# Side-chain preferences of a minibinder against a Sphingomonadales CHRD domain-containing protein

The surface covered by the binder was a patch of β-strands and adjoining loops on a CHRD domain-containing protein from Sphingomonadales. Its strands presented methionine, threonine and several histidines, while the loops added proline, valine, alanine and lysine. The binder, a 94-residue miniprotein, lay against this patch with its own strands.

Target sequence: MRMILLTLASAMMAAPVLAADPVTLKATLAGSADTDADGTGAATVTVDTTKNEVCYKLTVSGIDPATMAHIHKGAAGASGPVVVPFDPPTNGSSEGCKPVTAEVSAAIATNPGDYYVNVHNAAFPKGAIRGQLGK

Starting binder sequence: QYGFEVEKDDEGSVVVKIDKKFKLNEALEIIIKELLEKDFNYIMGMVKPDDEKTAKKVAKEFIKELKKYFDIDPKPAGKRGDIWTFEAPAKKKQ

Computed backbone of the complex, before any changes:
Amino acid sequence: MRMILLTLASAMMAAPVLAADPVTLKATLAGSADTDADGTGAATVTVDTTKNEVCYKLTVSGIDPATMAHIHKGAAGASGPVVVPFDPPTNGSSEGCKPVTAEVSAAIATNPGDYYVNVHNAAFPKGAIRGQLGK
Amino acid sequence: QYGFEVEKDDEGSVVVKIDKKFKLNEALEIIIKELLEKDFNYIMGMVKPDDEKTAKKVAKEFIKELKKYFDIDPKPAGKRGDIWTFEAPAKKKQ
């Protein structure tokens, strides 16, 4: 009596996880008539949706010392909530990396134009200079 | 008079600036009342009294009052430029 057990070894190919490369975004920071009209700055923001991490480099000029800096959610001309707090460029520049949720990293990477970088100081508590994120 | 300002953005954040310790307990009562009347989910505090020791004390008293009415876990209060700051997500207690 011959019982042949055929074991089908299914090669489980792990579904390819398309790890997205980090997205590099930029913002030109400027004031308006209602804020620090003479202020300028630049932001480079790298969003890593695999690590759920936001890295940044901020430079600012022509503003009083910064007290806070963030990414906010808001279309151009709109204001909205803080989504990523940064270390502020109090002495003119700041850089670092901040952990975020997967939802936040994905949202910023997918729709950067719905987000802006804002730099606050005591003269302009709601923001001295800002700029929309974009590629 | 009182040395504070409360400003809310469109939908998410309030900024509370405290410039003086003058009548702090009364000022904090007014600040808390204003905050309870607003919808927000994030708070930014900017405290700039005359000296660092006073700034730290005012910030601690403000955080203590906030915790009576809001669930917050502020980042450690620190000096940024000449201002003591803190910030946190905030949710009204039930």

All structures and effects described here are computational predictions, and none was checked by experiment.

In the starting model, the binder's third strand placed Y42 against target V82, M44 against target M68, H70 and H120, and M46 against target T67, M68 and P125. The binder's fourth and fifth strands covered the area around target T67 and M68, and its first two reached the target loop bearing A122, P125 and K126. Each step was made on, and compared with, the best design so far, called the template.

## 1. M44→L

The swap M44→L, in the binder's third strand, was predicted to be damaging. Methionine had rested against target M68, H70 and H120, whereas the leucine variant could not be placed reliably on the target. Leucine is similarly hydrophobic but shorter and branched, so reach and flexibility may have mattered here. The template kept M44.

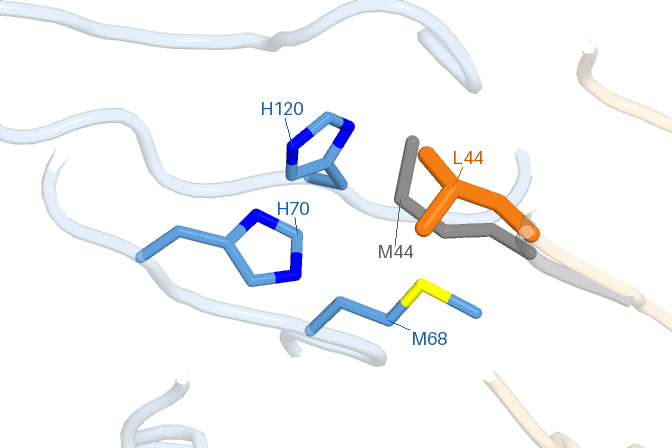
Binder swap M44→L beside target M68, H70 and H120, with the old side chain in gray, the new one in orange and target residues in blue. Throughout, dashed lines are the polar contacts of just the one model drawn; the text counts only contacts that most of the models share.

## 2. S13→F

Predicted binding was reduced by S13→F in the binder's second strand. Serine had only grazed target P81 and V82, while phenylalanine lay against target H72, V82 and H120. The added contact did not explain the result, although fitting a bulky ring there may have carried a cost. Serine was retained.

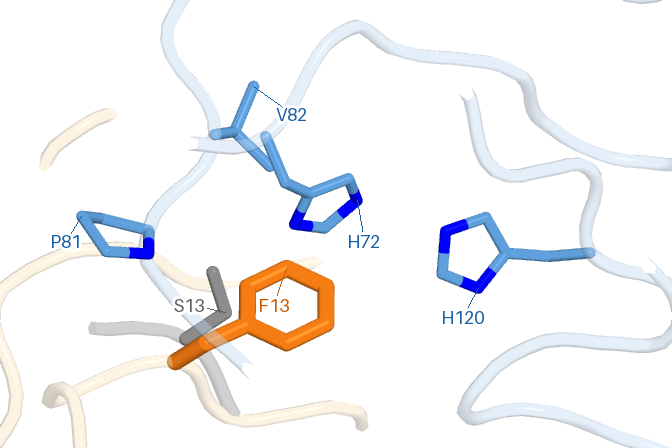
Binder swap S13→F with target H72, P81, V82 and H120.

## 3. I83→D

With I83→D in its fifth strand, the design was expected to be a weaker binder. Isoleucine had touched target T67 and A122. Aspartate made no lasting contact, and binder V15 also lost its hold on target P125. A charged group that prefers water was probably a poor partner for these small, partly nonpolar side chains, and the swap was dropped.

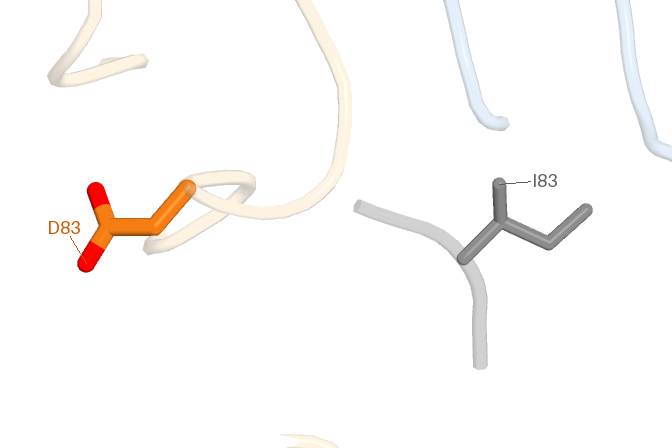
Binder swap I83→D, with the old binder overlaid on the new pose and no target residue near enough to draw.

## 4. E11→D

Shortening a binder loop residue by E11→D was predicted to be advantageous. Glutamate had found no consistent partner, but aspartate settled against target S79 and G80, and binder D9 gained contact with target K126. Since the charge was the same, the shorter side chain probably fitted the target loop more closely. This variant became the template.

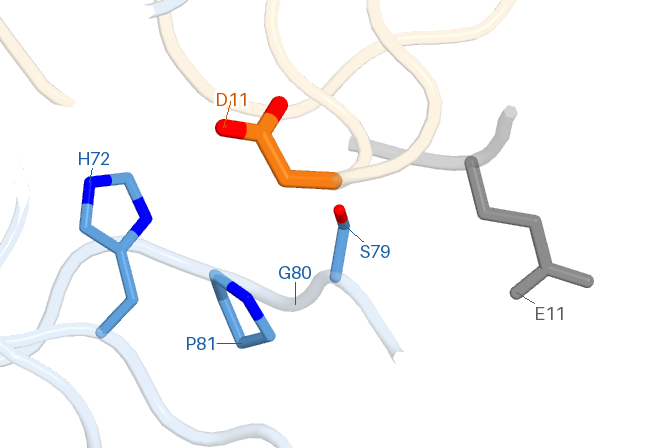
Binder swap E11→D near target H72, S79, G80 and P81, with the old binder overlaid on the new pose.

## 5. D9→A

The swap D9→A, in the binder's first strand, was expected to enhance affinity. Both residues lay against target K126, and after the swap binder D11 also reached target H72. An acid beside a lysine might look favorable, but exposed charge pairs often repay little of the cost of shedding water. Alanine may have met the lysine's hydrocarbon stem more cheaply, and it was carried forward.

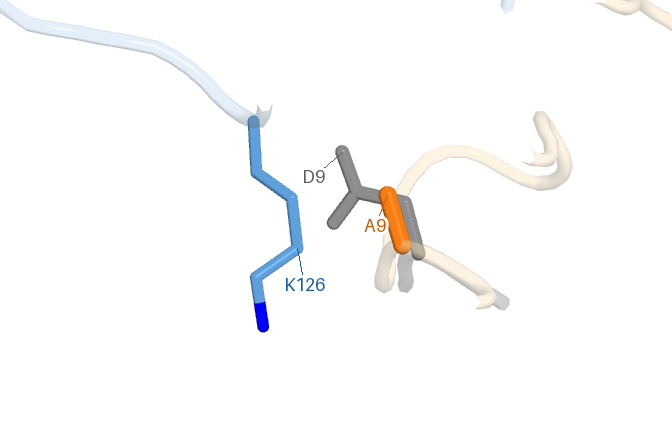
Binder swap D9→A beside target K126.

## 6. I30→D

In the binder's first helix, I30→D was predicted to be tolerated, with essentially no change. Neither residue made sustained contact with the target, which probably explained the indifference to so different a side chain. The template retained isoleucine.

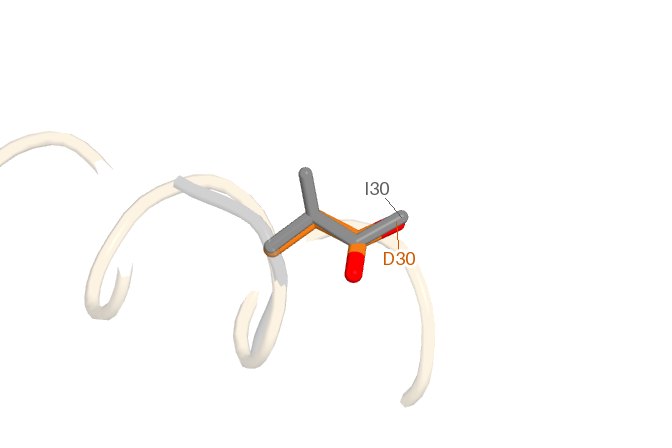
Binder swap I30→D, with no target residue close enough to be shown.

## 7. Y42→I

Predicted binding was greatly reduced by Y42→I in the binder's third strand. Tyrosine had leaned on target V82, and the isoleucine variant yielded no dependable bound arrangement. Isoleucine generally suits strands, so the loss more likely reflected the missing aromatic ring or its hydroxyl. The swap was not kept.

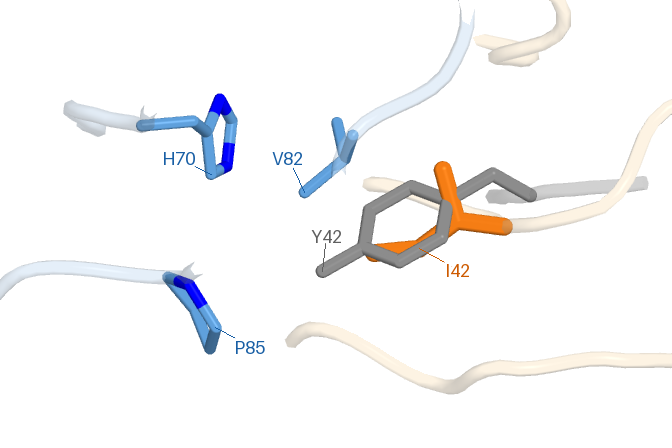
Binder swap Y42→I with target H70, V82 and P85.

## 8. Y42→L

At the same binder position, Y42→L was predicted to be severely damaging. Leucine still touched target V82, but binder K17, M46 and T85 parted from target P125, T67 and M68, respectively. These scattered losses suggested that tyrosine helped seat the whole sheet in a way that an aliphatic side chain could not. Y42 stayed in the template.

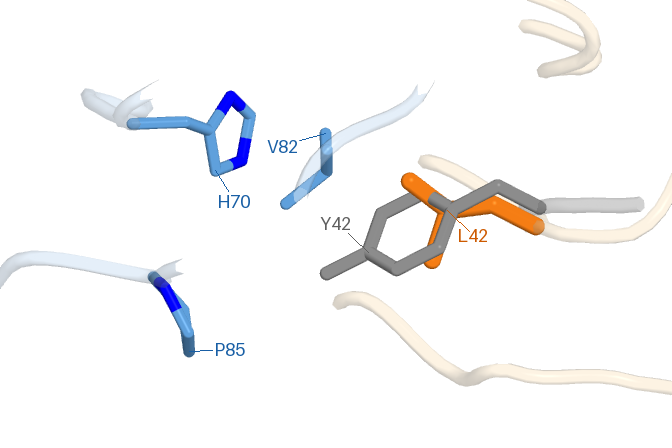
Binder swap Y42→L with target H70, V82 and P85.

## 9. E87→W

The variant carrying E87→W in its fifth strand was expected to be a much weaker binder. Glutamate had lain along target M68 and formed a hydrogen bond to target H70. With tryptophan, no trustworthy placement emerged. Either the loss of that bond or the bulk of the indole could have been responsible, and glutamate was retained.

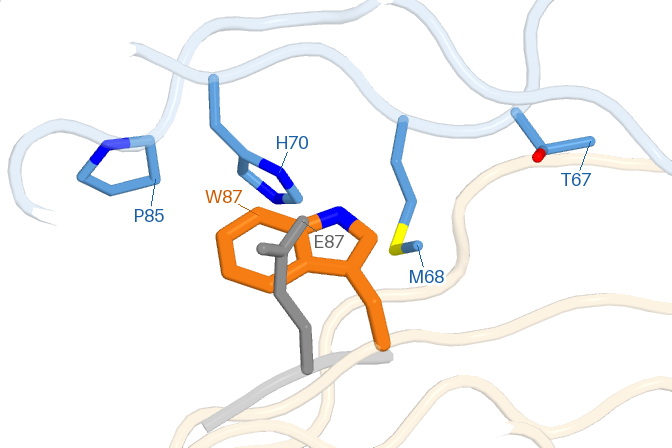
Binder swap E87→W among target T67, M68, H70 and P85.

## 10. M44→S

The swap M44→S, in the binder's third strand, was expected to reduce affinity sharply. Serine kept contact with target M68 but fell short of target H70 and H120, and binder M46 lost contact with target T67. A small polar side chain presumably left the histidines uncovered at the center of the interface. The template did not change.

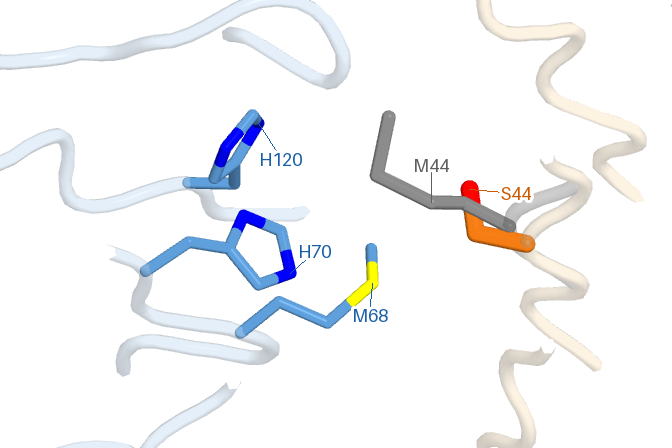
Binder swap M44→S facing target M68, H70 and H120.

## 11. V47→I, G78→V and I83→V

Together, V47→I, G78→V and I83→V, in the binder's third, fourth and fifth strands, improved predicted binding. Binder positions 47 and 78 had no persistent target contact before or after. Binder V83 still met target T67 but no longer reached target A122, and binder K17 lost contact with target P125.

The contacts therefore did not account for the gain. Valine favors strands far more than glycine does and might have steadied the sheet, but no swap was tested alone, so none could be given the credit. All three entered the template.

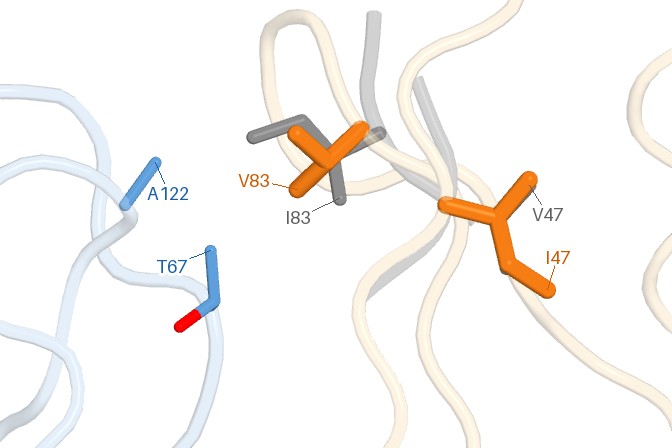
Binder swaps I83→V and V47→I, with target T67 and A122.

## 12. M44→D

Placing an acid in the binder's third strand by M44→D was predicted to be damaging. Aspartate touched target M68 but neither of the histidines that methionine had covered. Binder V83 and T85 came away from target T67 and M68, respectively, although binder R80 gained contact with target T90. Like leucine and serine, aspartate seemed to lack the necessary reach, and methionine was kept.

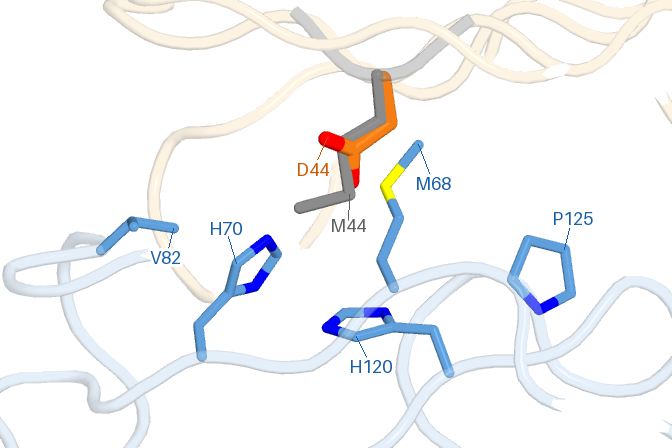
Binder swap M44→D with target M68, H70, V82, H120 and P125.

## 13. D11→E

Predicted binding was reduced when D11→E restored the binder's original loop residue. Aspartate had nestled against target H72, S79 and G80, whereas glutamate merely brushed S79. Binder D10 took up contact with target S79 and G80, and binder M46 with target M68, but these apparently did not compensate. The result agreed with step 4, and D11 remained.

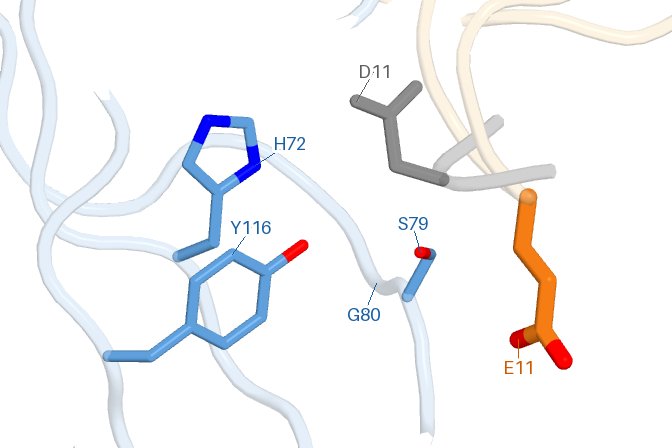
Binder swap D11→E near target H72, S79, G80 and Y116.

## 14. A9→D

The reversal A9→D, in the first strand, was expected to give a weaker binder. Both residues touched target K126, so the contacts offered no explanation. Binder D11 did not lose target H72 either, which suggested that this contact was not the whole reason for the gain in step 5. Alanine stayed in the template.

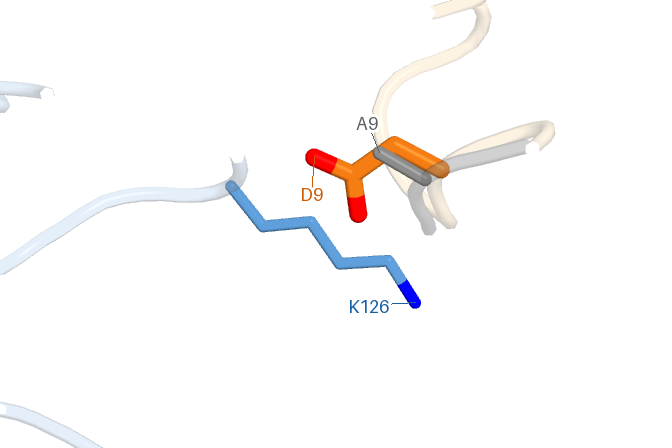
Binder swap A9→D beside target K126.

## 15. D11→S, Y42→F and R80→T

The combination of D11→S in a binder loop, Y42→F in the third strand and R80→T in the fourth was predicted to be highly damaging. Serine only skimmed target S79, G80 and P81 and no longer met target H72. Phenylalanine preserved the contact with target V82. Threonine kept arginine's contacts with target T67 and P88 and added T90, while binder M46 gained target M68.

The looser loop contact, the missing tyrosine hydroxyl and the lost arginine charge were all plausible causes, but this step could not separate them. None of the swaps was carried forward.

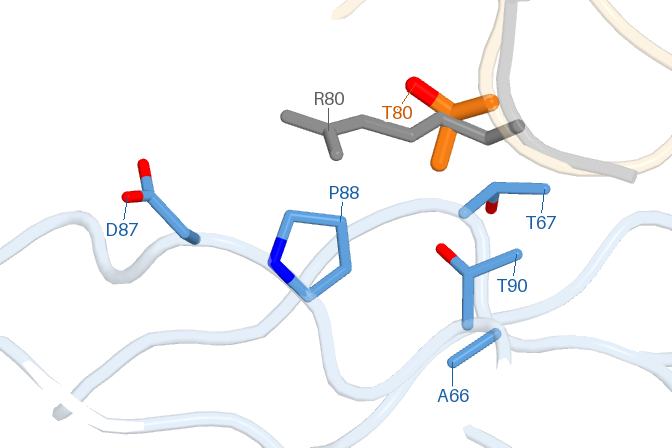
Binder swap R80→T with target A66, T67, D87, P88 and T90.

## 16. T85→P

In the binder's fifth strand, T85→P was expected to reduce affinity greatly. Threonine had rested on target T67 and M68, and the proline variant had no well-defined position on the target. Proline lacks a backbone amide hydrogen and restricts the chain, so it probably distorted the strand that also carried binder V83 and E87. Threonine was retained.

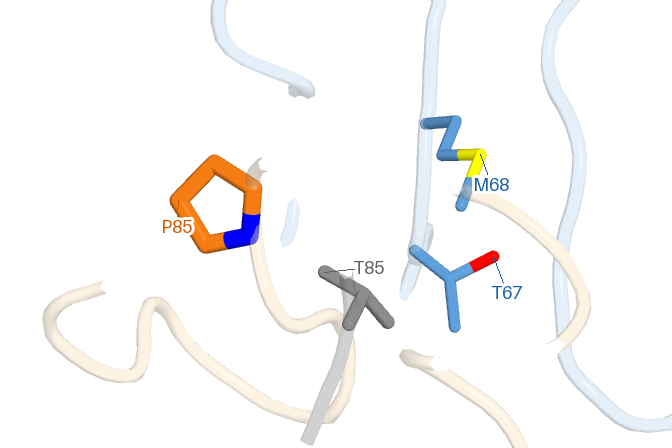
Binder swap T85→P near target T67 and M68, with the variant overlaid on the earlier design's pose.

## The best design and the preferences of the target

The best design overall was the template from step 11, which differed from the start by D9→A, E11→D, V47→I, G78→V and I83→V. It was expected to be a much stronger binder than the starting design, and its interface was modelled with confidence.

Final binder sequence: QYGFEVEKADDGSVVVKIDKKFKLNEALEIIIKELLEKDFNYIMGMIKPDDEKTAKKVAKEFIKELKKYFDIDPKPAVKRGDVWTFEAPAKKKQ

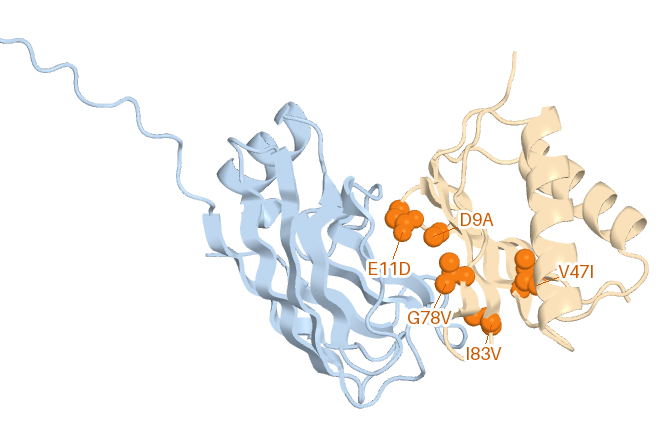
The whole final complex, with the target in pale blue, the binder in pale orange and side chains that differ from the start as orange spheres.

At the center of the interface, the predictions favored a long, flexible, nonpolar methionine at binder position 44, spanning target M68, H70 and H120. Around it they favored tyrosine at binder position 42 against target V82, a strand-compatible threonine at 85 over target T67 and M68, and glutamate at 87 to hydrogen-bond with target H70.

At the edges, they favored compact side chains: alanine at binder position 9 beside target K126, aspartate at 11 against target H72, S79 and G80, and serine over phenylalanine at 13. Binder position 83 was best served by a branched nonpolar residue, although valine was assessed only alongside I47 and V78. The remaining contacts were never tested singly. Binder E7 formed a salt bridge with target K126, binder V15 and M46 covered target P125, binder K17 hydrogen-bonded to the backbone of target A122, and binder R80 lay on target T67 and P88.

The predictions disfavored shorter side chains at binder position 44, aliphatic ones at 42, acids at 9 and 83, the longer acid at 11, large aromatics at 13 and 87, and proline at 85.